Researcher: A phenylalanine in a loop, between a helix and a strand, marks this site on Caenorhabditis late endosomal/lysosomal adaptor and MAPK and MTOR activator 5. The binder is a nanobody, numbered sequentially along its chain.

The target sequence: MESKLEQNVTAMMSSTGASGITVADSEGVRLHSAGKITDMANVGSLMIADAKNMFPKGTRNKKNSYPIVTLHSSDGSKTTVANKHGETVSIHFQK

The starting nanobody: QVQLVESGGGSVQAGGSLRLSCAASGVVSSIDIMGWFRQAPGKQREFVAAIDVGDGSTYYADSVKGRFTITRDNAKNTMYLQMDSLKPEDTAVYYCNAVIQPSYNSLDVYWGQGTQVTVSS

The two are predicted to dock like this:
Amino acid sequence: MESKLEQNVTAMMSSTGASGITVADSEGVRLHSAGKITDMANVGSLMIADAKNMFPKGTRNKKNSYPIVTLHSSDGSKTTVANKHGETVSIHFQK
Amino acid sequence: QVQLVESGGGSVQAGGSLRLSCAASGVVSSIDIMGWFRQAPGKQREFVAAIDVGDGSTYYADSVKGRFTITRDNAKNTMYLQMDSLKPEDTAVYYCNAVIQPSYNSLDVYWGQGTQVTVSS
Repeated sequence: MESKLEQNVTAMMSSTGASGITVADSEGVRLHSAGKITDMANVGSLMIADAKNMFPKGTRNKKNSYPIVTLHSSDGSKTTVANKHGETVSIHFQK
Repeated sequence: QVQLVESGGGSVQAGGSLRLSCAASGVVSSIDIMGWFRQAPGKQREFVAAIDVGDGSTYYADSVKGRFTITRDNAKNTMYLQMDSLKPEDTAVYYCNAVIQPSYNSLDVYWGQGTQVTVSS
């Protein structure tokens, strides 16, 4: 039987047409993945953590800490990364 | 769309210097930040340096402060990383990136293909 996390990831894969999805906890430990795993998911997590250093004046609303980051790779693929409730969700789309 | 091309990588002995270049093309007028990250084999990609395109402010990882200098030529849309006093632990593939902020809560980050830097002891 799939966990609720696995069910949510499966639904996201179906609704978005993503090539892969990764969910990690606040310590970077992967909780679940589906489809193609890319190293760009880890890059997205680092970009979210360092967003303040990239935009010292702050670019996020008062309530939420970090932006949604879309990484555009040289091969034309993209990875969207967001942090929510201490978890990092990465969604990868092949070209 | 933004395209980035890194160059200037190579092999050098410890204590040596290299200068990396990152040429940006495409829709470059929207770029807010340009920067460098690096990735050694078996490790996660890590931040190295960044420069604010608008005001020229620079930012460095602690591991490279005082040794690396980031600059940008506004006319050429080209960013440079001067790497001095290189150490074997600086060995990595170096990636440039460009950051565009299309809205207050989102970032678009474009990456180049990377250039290899190898520092031998």

Modeller: The structures and binding effects here are all computed, and none is measured. That phenylalanine is target F55, initially touched by binder I33, V99, Q101 and L107. The binder's CDR3 loop pairs, backbone to backbone, with the target strand from I68 to H72. Each round is compared with the parent sequence, the best design so far.

Researcher: Binder D32 has no steady contact, while L107 touches target F55, P67 and V69. Does D32R/L107N bind more tightly or more loosely?

Modeller: More tightly, in the prediction, and it becomes the parent sequence. R32 reaches target P56. N107 keeps F55 and the strand pairing, and adds a hydrogen bond to the target's I68 backbone. Either substitution could be responsible.

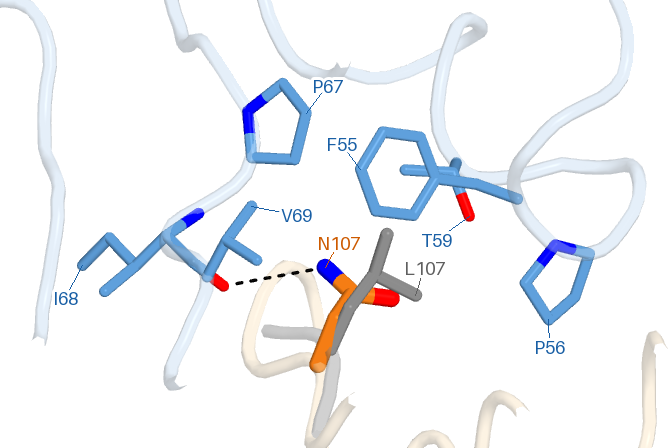
L107N near target F55 and I68, with the old side chain gray, the new one orange and target residues blue. Only one of the repeated predictions is pictured each time, with dashes for its possible hydrogen bonds; the discussion ignores those that don't recur across predictions.

Researcher: Consider Y110R, where the tyrosine rests against target H72. Does it raise, lower or preserve binding?

Modeller: It lowers predicted binding sharply, so Y110 stays. No reliable pose emerges. Perhaps the histidine needs a flat ring beside it, which flexible, charged arginine cannot supply.

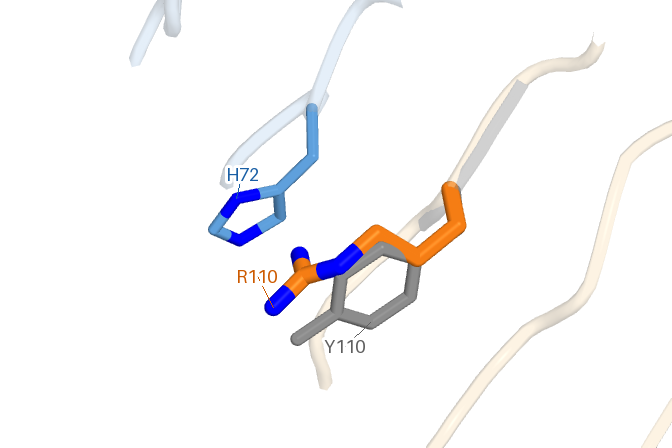
Y110R laid onto the earlier design's pose, beside target H72.

Researcher: Binder N105 pairs with the backbone of target I68. Is N105Y favourable?

Modeller: No, it is predicted to be unfavourable and is dropped. Tyrosine keeps that backbone bond, so the contacts leave the loss unexplained.

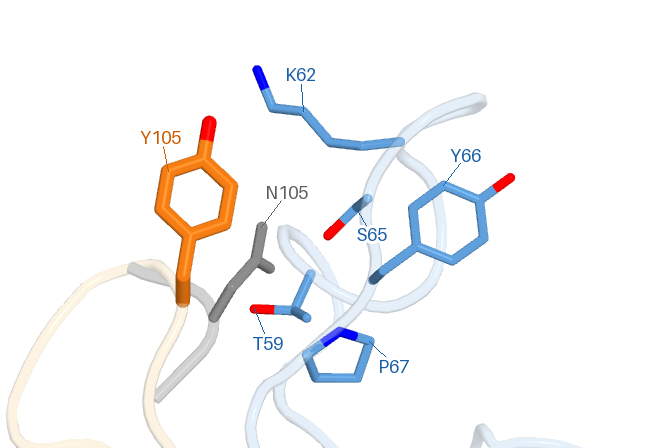
N105Y near target S65, Y66 and P67.

Researcher: Binder S106 only grazes target I68. Is binding up, down or flat after S106N?

Modeller: Up, as computed, and N106 joins the parent sequence. It still only grazes I68, but binder Y104 and N105 gain hydrogen bonds to target R60. The benefit may be indirect, through the shape of CDR3.

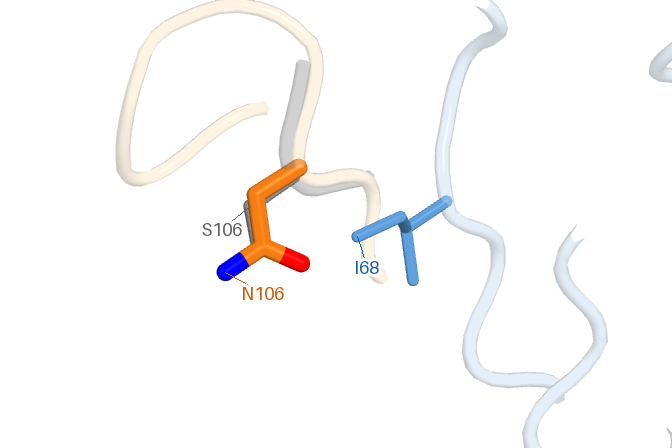
S106N beside target I68.

Researcher: Binder S57 brushes target K57, and N107 holds target F55 and the strand. Is S57N/N107L tighter or looser?

Modeller: Looser, by prediction, so neither is kept. N57 has no stable partner. Leucine touches more of the target but gives up the extra I68 bond, and the hydrogen bonds to target R60 disappear. Polar contacts may matter more here than added packing, though S57N could contribute.

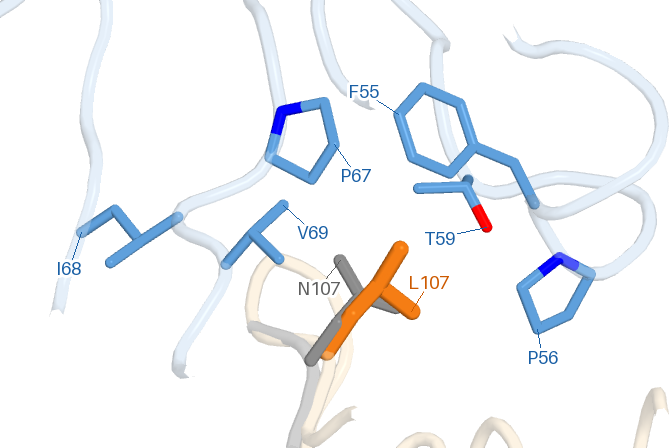
N107L among target F55, P67, I68 and V69.

Researcher: Consider Y59R/Y104G. Binder Y59, in CDR2, leans on target N53, and Y104 touches and hydrogen-bonds to target R60. What happens to binding?

Modeller: Predicted binding rises, and both enter the parent sequence. R59 keeps the N53 contact and bonds to its backbone, while G104 loses R60. Arginine may suit an exposed carbonyl near the end of the target helix, but this round cannot apportion credit.

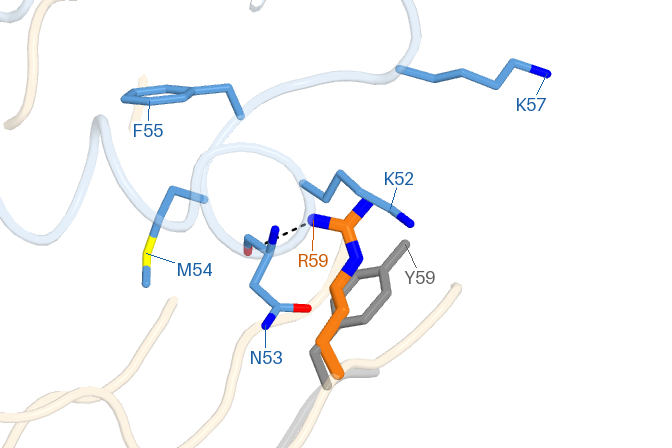
Y59R near target K52, N53 and M54.

Researcher: Binder D52 lacks a steady partner, and N107 has its extra bond to target I68. Is D52N/N107L a favourable change?

Modeller: No, unfavourable in the model, and the parent sequence stands. N52 finds no partner either. L107 again exchanges that bond for contact with target P67 and V69, a plausible cost that the pair does not isolate.

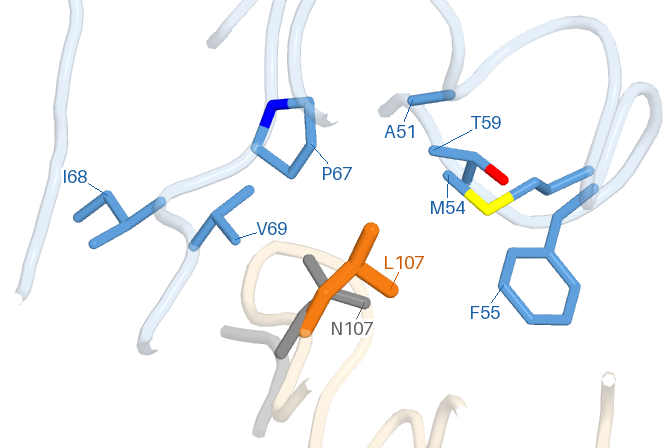
N107L beside target F55, P67, I68 and V69.

Researcher: Binder R32 touches target P56, and R59 bonds to target N53. Up, down or flat after R32I/R59S?

Modeller: Far down in the prediction, so both arginines stay. I32 makes no lasting contact, and S59 lies against P56 instead of N53. Serine is probably too short for the backbone bond, though either loss could matter.

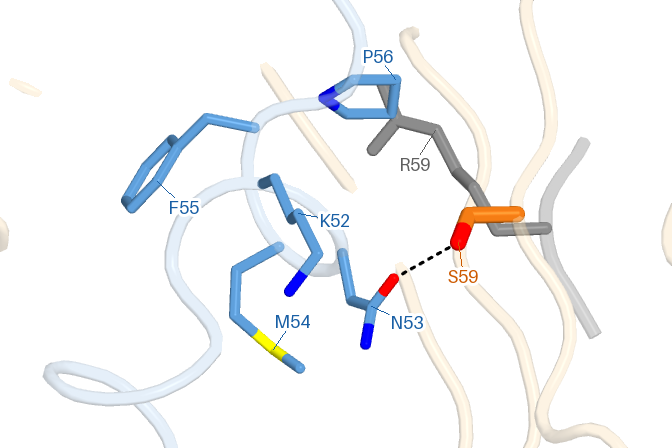
R59S near target N53 and P56.

Researcher: With binder R32 on target P56 and N107 on target F55 and the strand, does reverting both, R32D/N107L, tighten or loosen binding?

Modeller: It loosens modelled binding and is set aside. D32 touches F55 instead of P56, and L107 lacks the extra I68 bond. That agrees with the first round, still without separating the two positions.

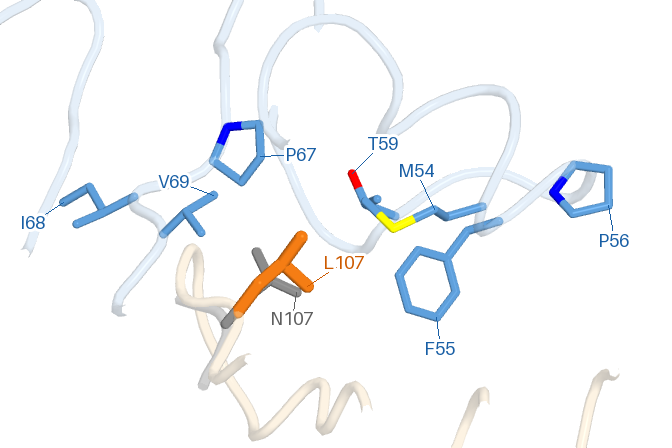
N107L with target F55, P56 and I68.

Researcher: Consider V99S/N105L. Binder V99 touches target F55, and N105 now bonds to the backbones of target R60 and S65. Is binding raised, lowered or preserved?

Modeller: Greatly lowered, as predicted, and neither is kept. S99 only skims target M54 and F55. L105 keeps the strand pairing and touches S65, but its side chain cannot hydrogen-bond. Lost hydrophobic cover and lost polar bonds may both count.

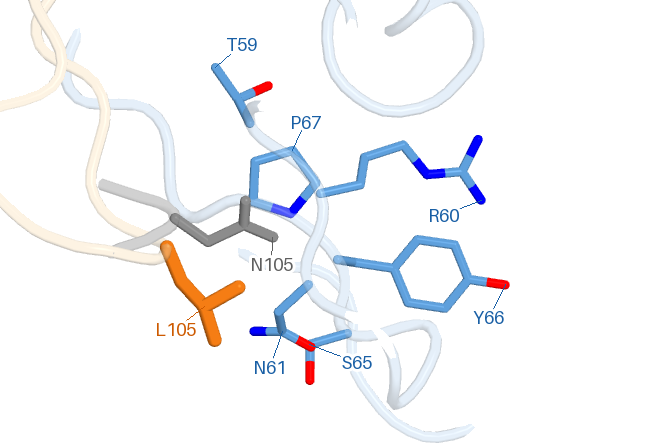
N105L near target R60, S65 and P67.

Researcher: Binder V109 sits against target M47 and L71 and pairs with the backbones of T70 and H72. Is V109P favourable?

Modeller: No, it is predicted to be strongly unfavourable, so valine remains. The variant has no dependable pose. Proline lacks a backbone amide hydrogen, so it probably breaks the strand pairing.

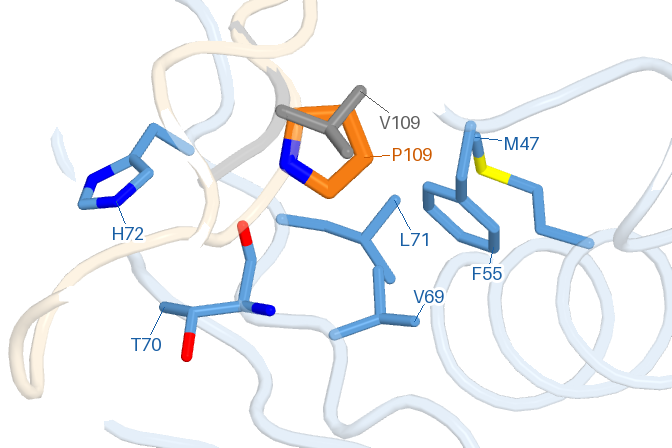
V109P laid onto the earlier design's pose, near target M47, T70, L71 and H72.

Researcher: Binder N107 pairs with target I68 and T70, and Y110 meets target H72. Up, down or flat with N107P/Y110H?

Modeller: Steeply down, by computation, and both are discarded. There is no trustworthy pose to inspect. Proline may again disrupt the pairing, but the histidine's share is unknown.

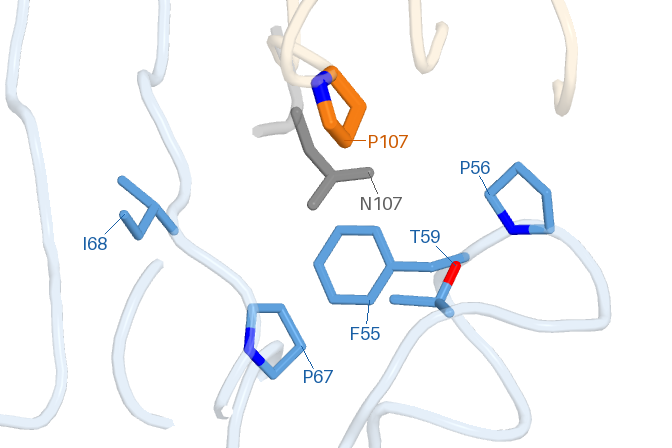
N107P laid onto the earlier design's pose, near target F55 and I68.

Researcher: At those same positions, facing the target strand and H72, is N107K/Y110F tighter or looser?

Modeller: Neither; it is expected to bind about as well, and the parent sequence stays. K107 keeps the pairing, touches target F55 and V69, and hydrogen-bonds to target T59, perhaps replacing asparagine's extra bond. F110 still meets H72, suggesting that tyrosine's hydroxyl is dispensable.

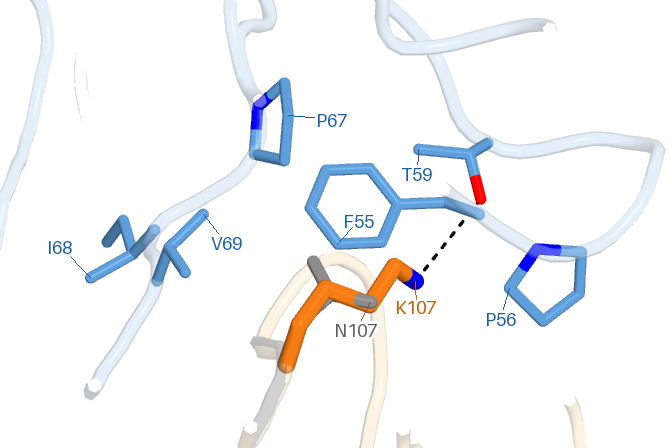
N107K among target F55, T59 and V69.

Researcher: Consider G104F, where the glycine has no regular contact. Does it raise, lower or preserve binding?

Modeller: It preserves predicted binding, and G104 is retained. The ring lies against target R60 without evident benefit, so this position seems tolerant of size.

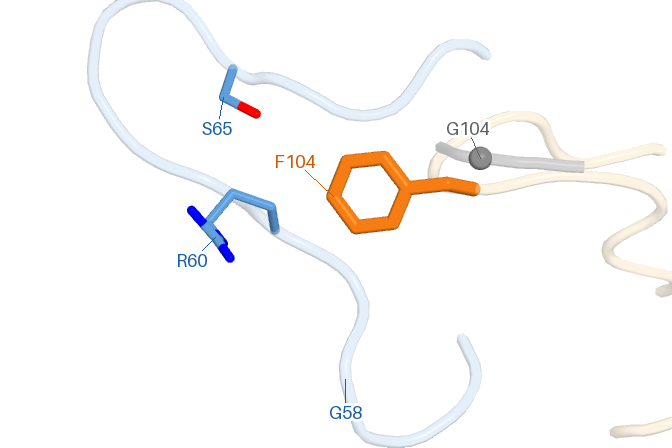
G104F near target G58, R60 and S65.

Researcher: Binder R59 touches target N53 and bonds to its backbone. Is R59L favourable?

Modeller: No, the prediction is much worse, so R59 stays. Leucine still touches N53 but cannot make the bond, and binder N105 loses its bonds to target R60 and S65. This single substitution suggests that packing alone cannot replace arginine's polar tip.

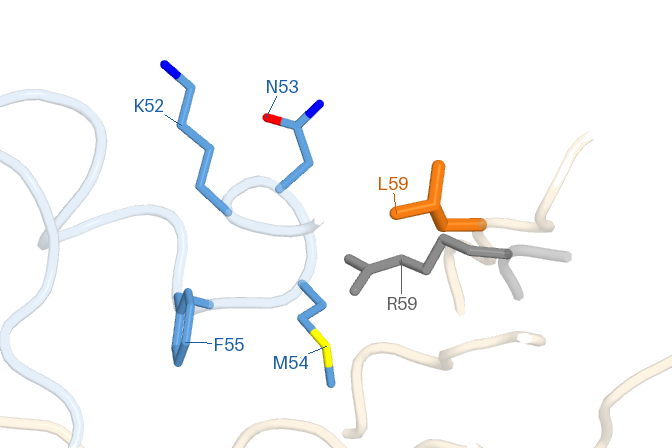
R59L beside target K52, N53 and M54.

Researcher: Binder D108 hydrogen-bonds to target H72, which Y110 also touches. Up, down or flat after D108N/Y110W?

Modeller: Flat, as modelled, and the pair is not carried forward. N108 keeps the bond and W110 the contact. H72 appears content with a neutral hydrogen-bonding partner and a larger ring.

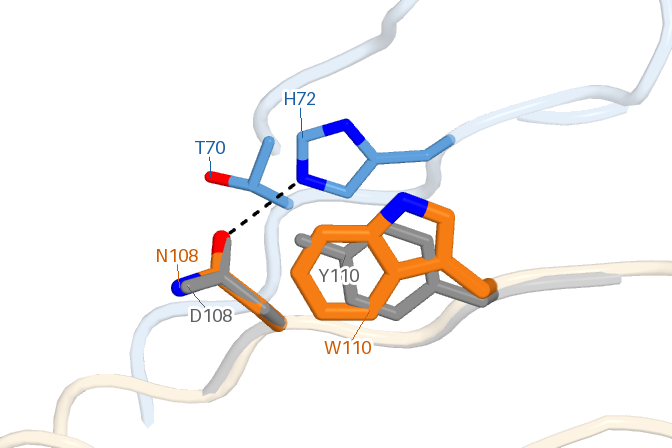
D108N/Y110W beside target T70 and H72.

Researcher: Binder N105 touches target R60 and P67 and bonds to the R60 and S65 backbones. Does N105Q bind more tightly or more loosely?

Modeller: Neither; predicted binding is similar, and N105 remains. Glutamine bonds to S65 and keeps the pairing with target I68. A longer amide apparently serves, even without the R60 contacts.

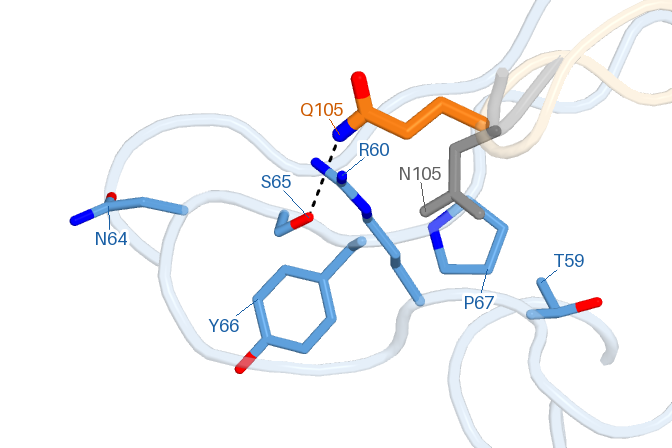
N105Q near target R60, S65 and P67.

Researcher: Consider I33T/N105D. Binder I33 covers target F55 and P56, while N105 holds the target loop at R60 and S65. Which way does binding move?

Modeller: Computed binding falls a long way, and neither is adopted. T33 retains only P56, and D105 bonds to S65 and I68 much as glutamine does. Uncovering F55 or adding a negative charge could be the cause.

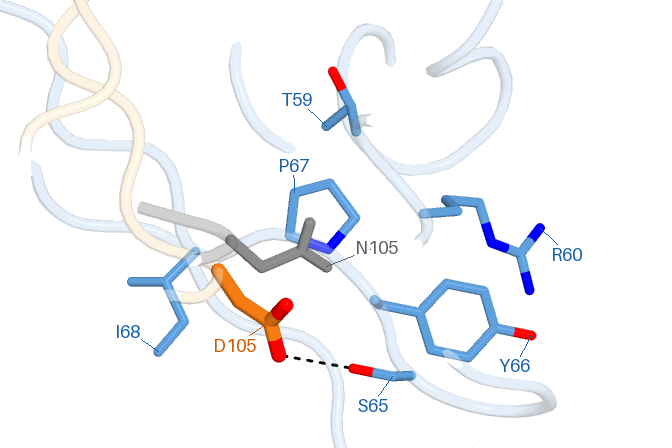
N105D near target R60, S65 and I68.

Researcher: Is R59N favourable, replacing the arginine bonded to target N53 with an amide?

Modeller: No, strongly unfavourable in the prediction, so arginine is kept. N59 bonds to the target's K52 backbone and touches P56, while binder Q101 loses its bond to target T59 and N105 loses target R60. A hydrogen bond alone seems insufficient; arginine's reach or charge probably matters.

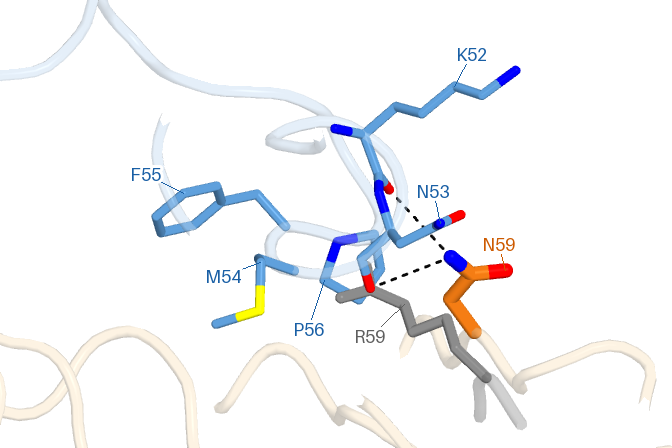
R59N near target K52, N53 and P56.

Researcher: Which design comes out best overall?

Modeller: The one carrying D32R/Y59R/Y104G/S106N/L107N. It is predicted to bind far better than the start, with a confidently modelled interface.

Its sequence: QVQLVESGGGSVQAGGSLRLSCAASGVVSSIRIMGWFRQAPGKQREFVAAIDVGDGSTRYADSVKGRFTITRDNAKNTMYLQMDSLKPEDTAVYYCNAVIQPSGNNNDVYWGQGTQVTVSS

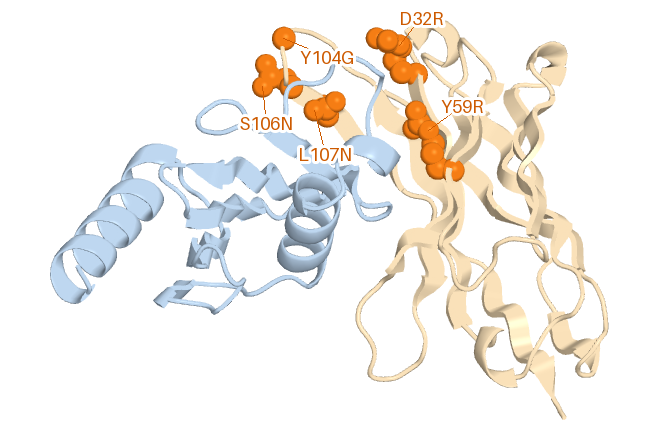
The whole final complex, with the target pale blue, the binder pale orange and side chains that differ from the start as orange spheres.

Researcher: What does this target want from a binder?

Modeller: The predictions favour an unbroken backbone pairing of binder 105, 107, 109 and 111 with target I68, T70 and H72. Along it, they favour a neutral amide at 105 and asparagine over serine at 106. At 107, designs with a hydrogen-bond donor, asparagine or lysine, fare best, though that position never changes alone. Target H72 appears to suit a hydrogen-bonding partner at binder 108 and a large aromatic ring at 110.

Beside the strand, the clearest predicted preference is arginine at binder 59, reaching the target's N53 backbone. The favoured design also places R32 on target P56, hydrophobic I33 and V99 on target F55, and V109 on target M47 and L71. The evidence for 32, 33 and 99 comes only from paired substitutions, and 104 accepts either glycine or phenylalanine.

The predictions argue against proline in the paired strand, shorter side chains at 59, arginine at 110 and tyrosine at 105. Less certainly, they disfavour leucine at 107, leucine or aspartate at 105, and small polar residues in place of the hydrophobic cover on target F55.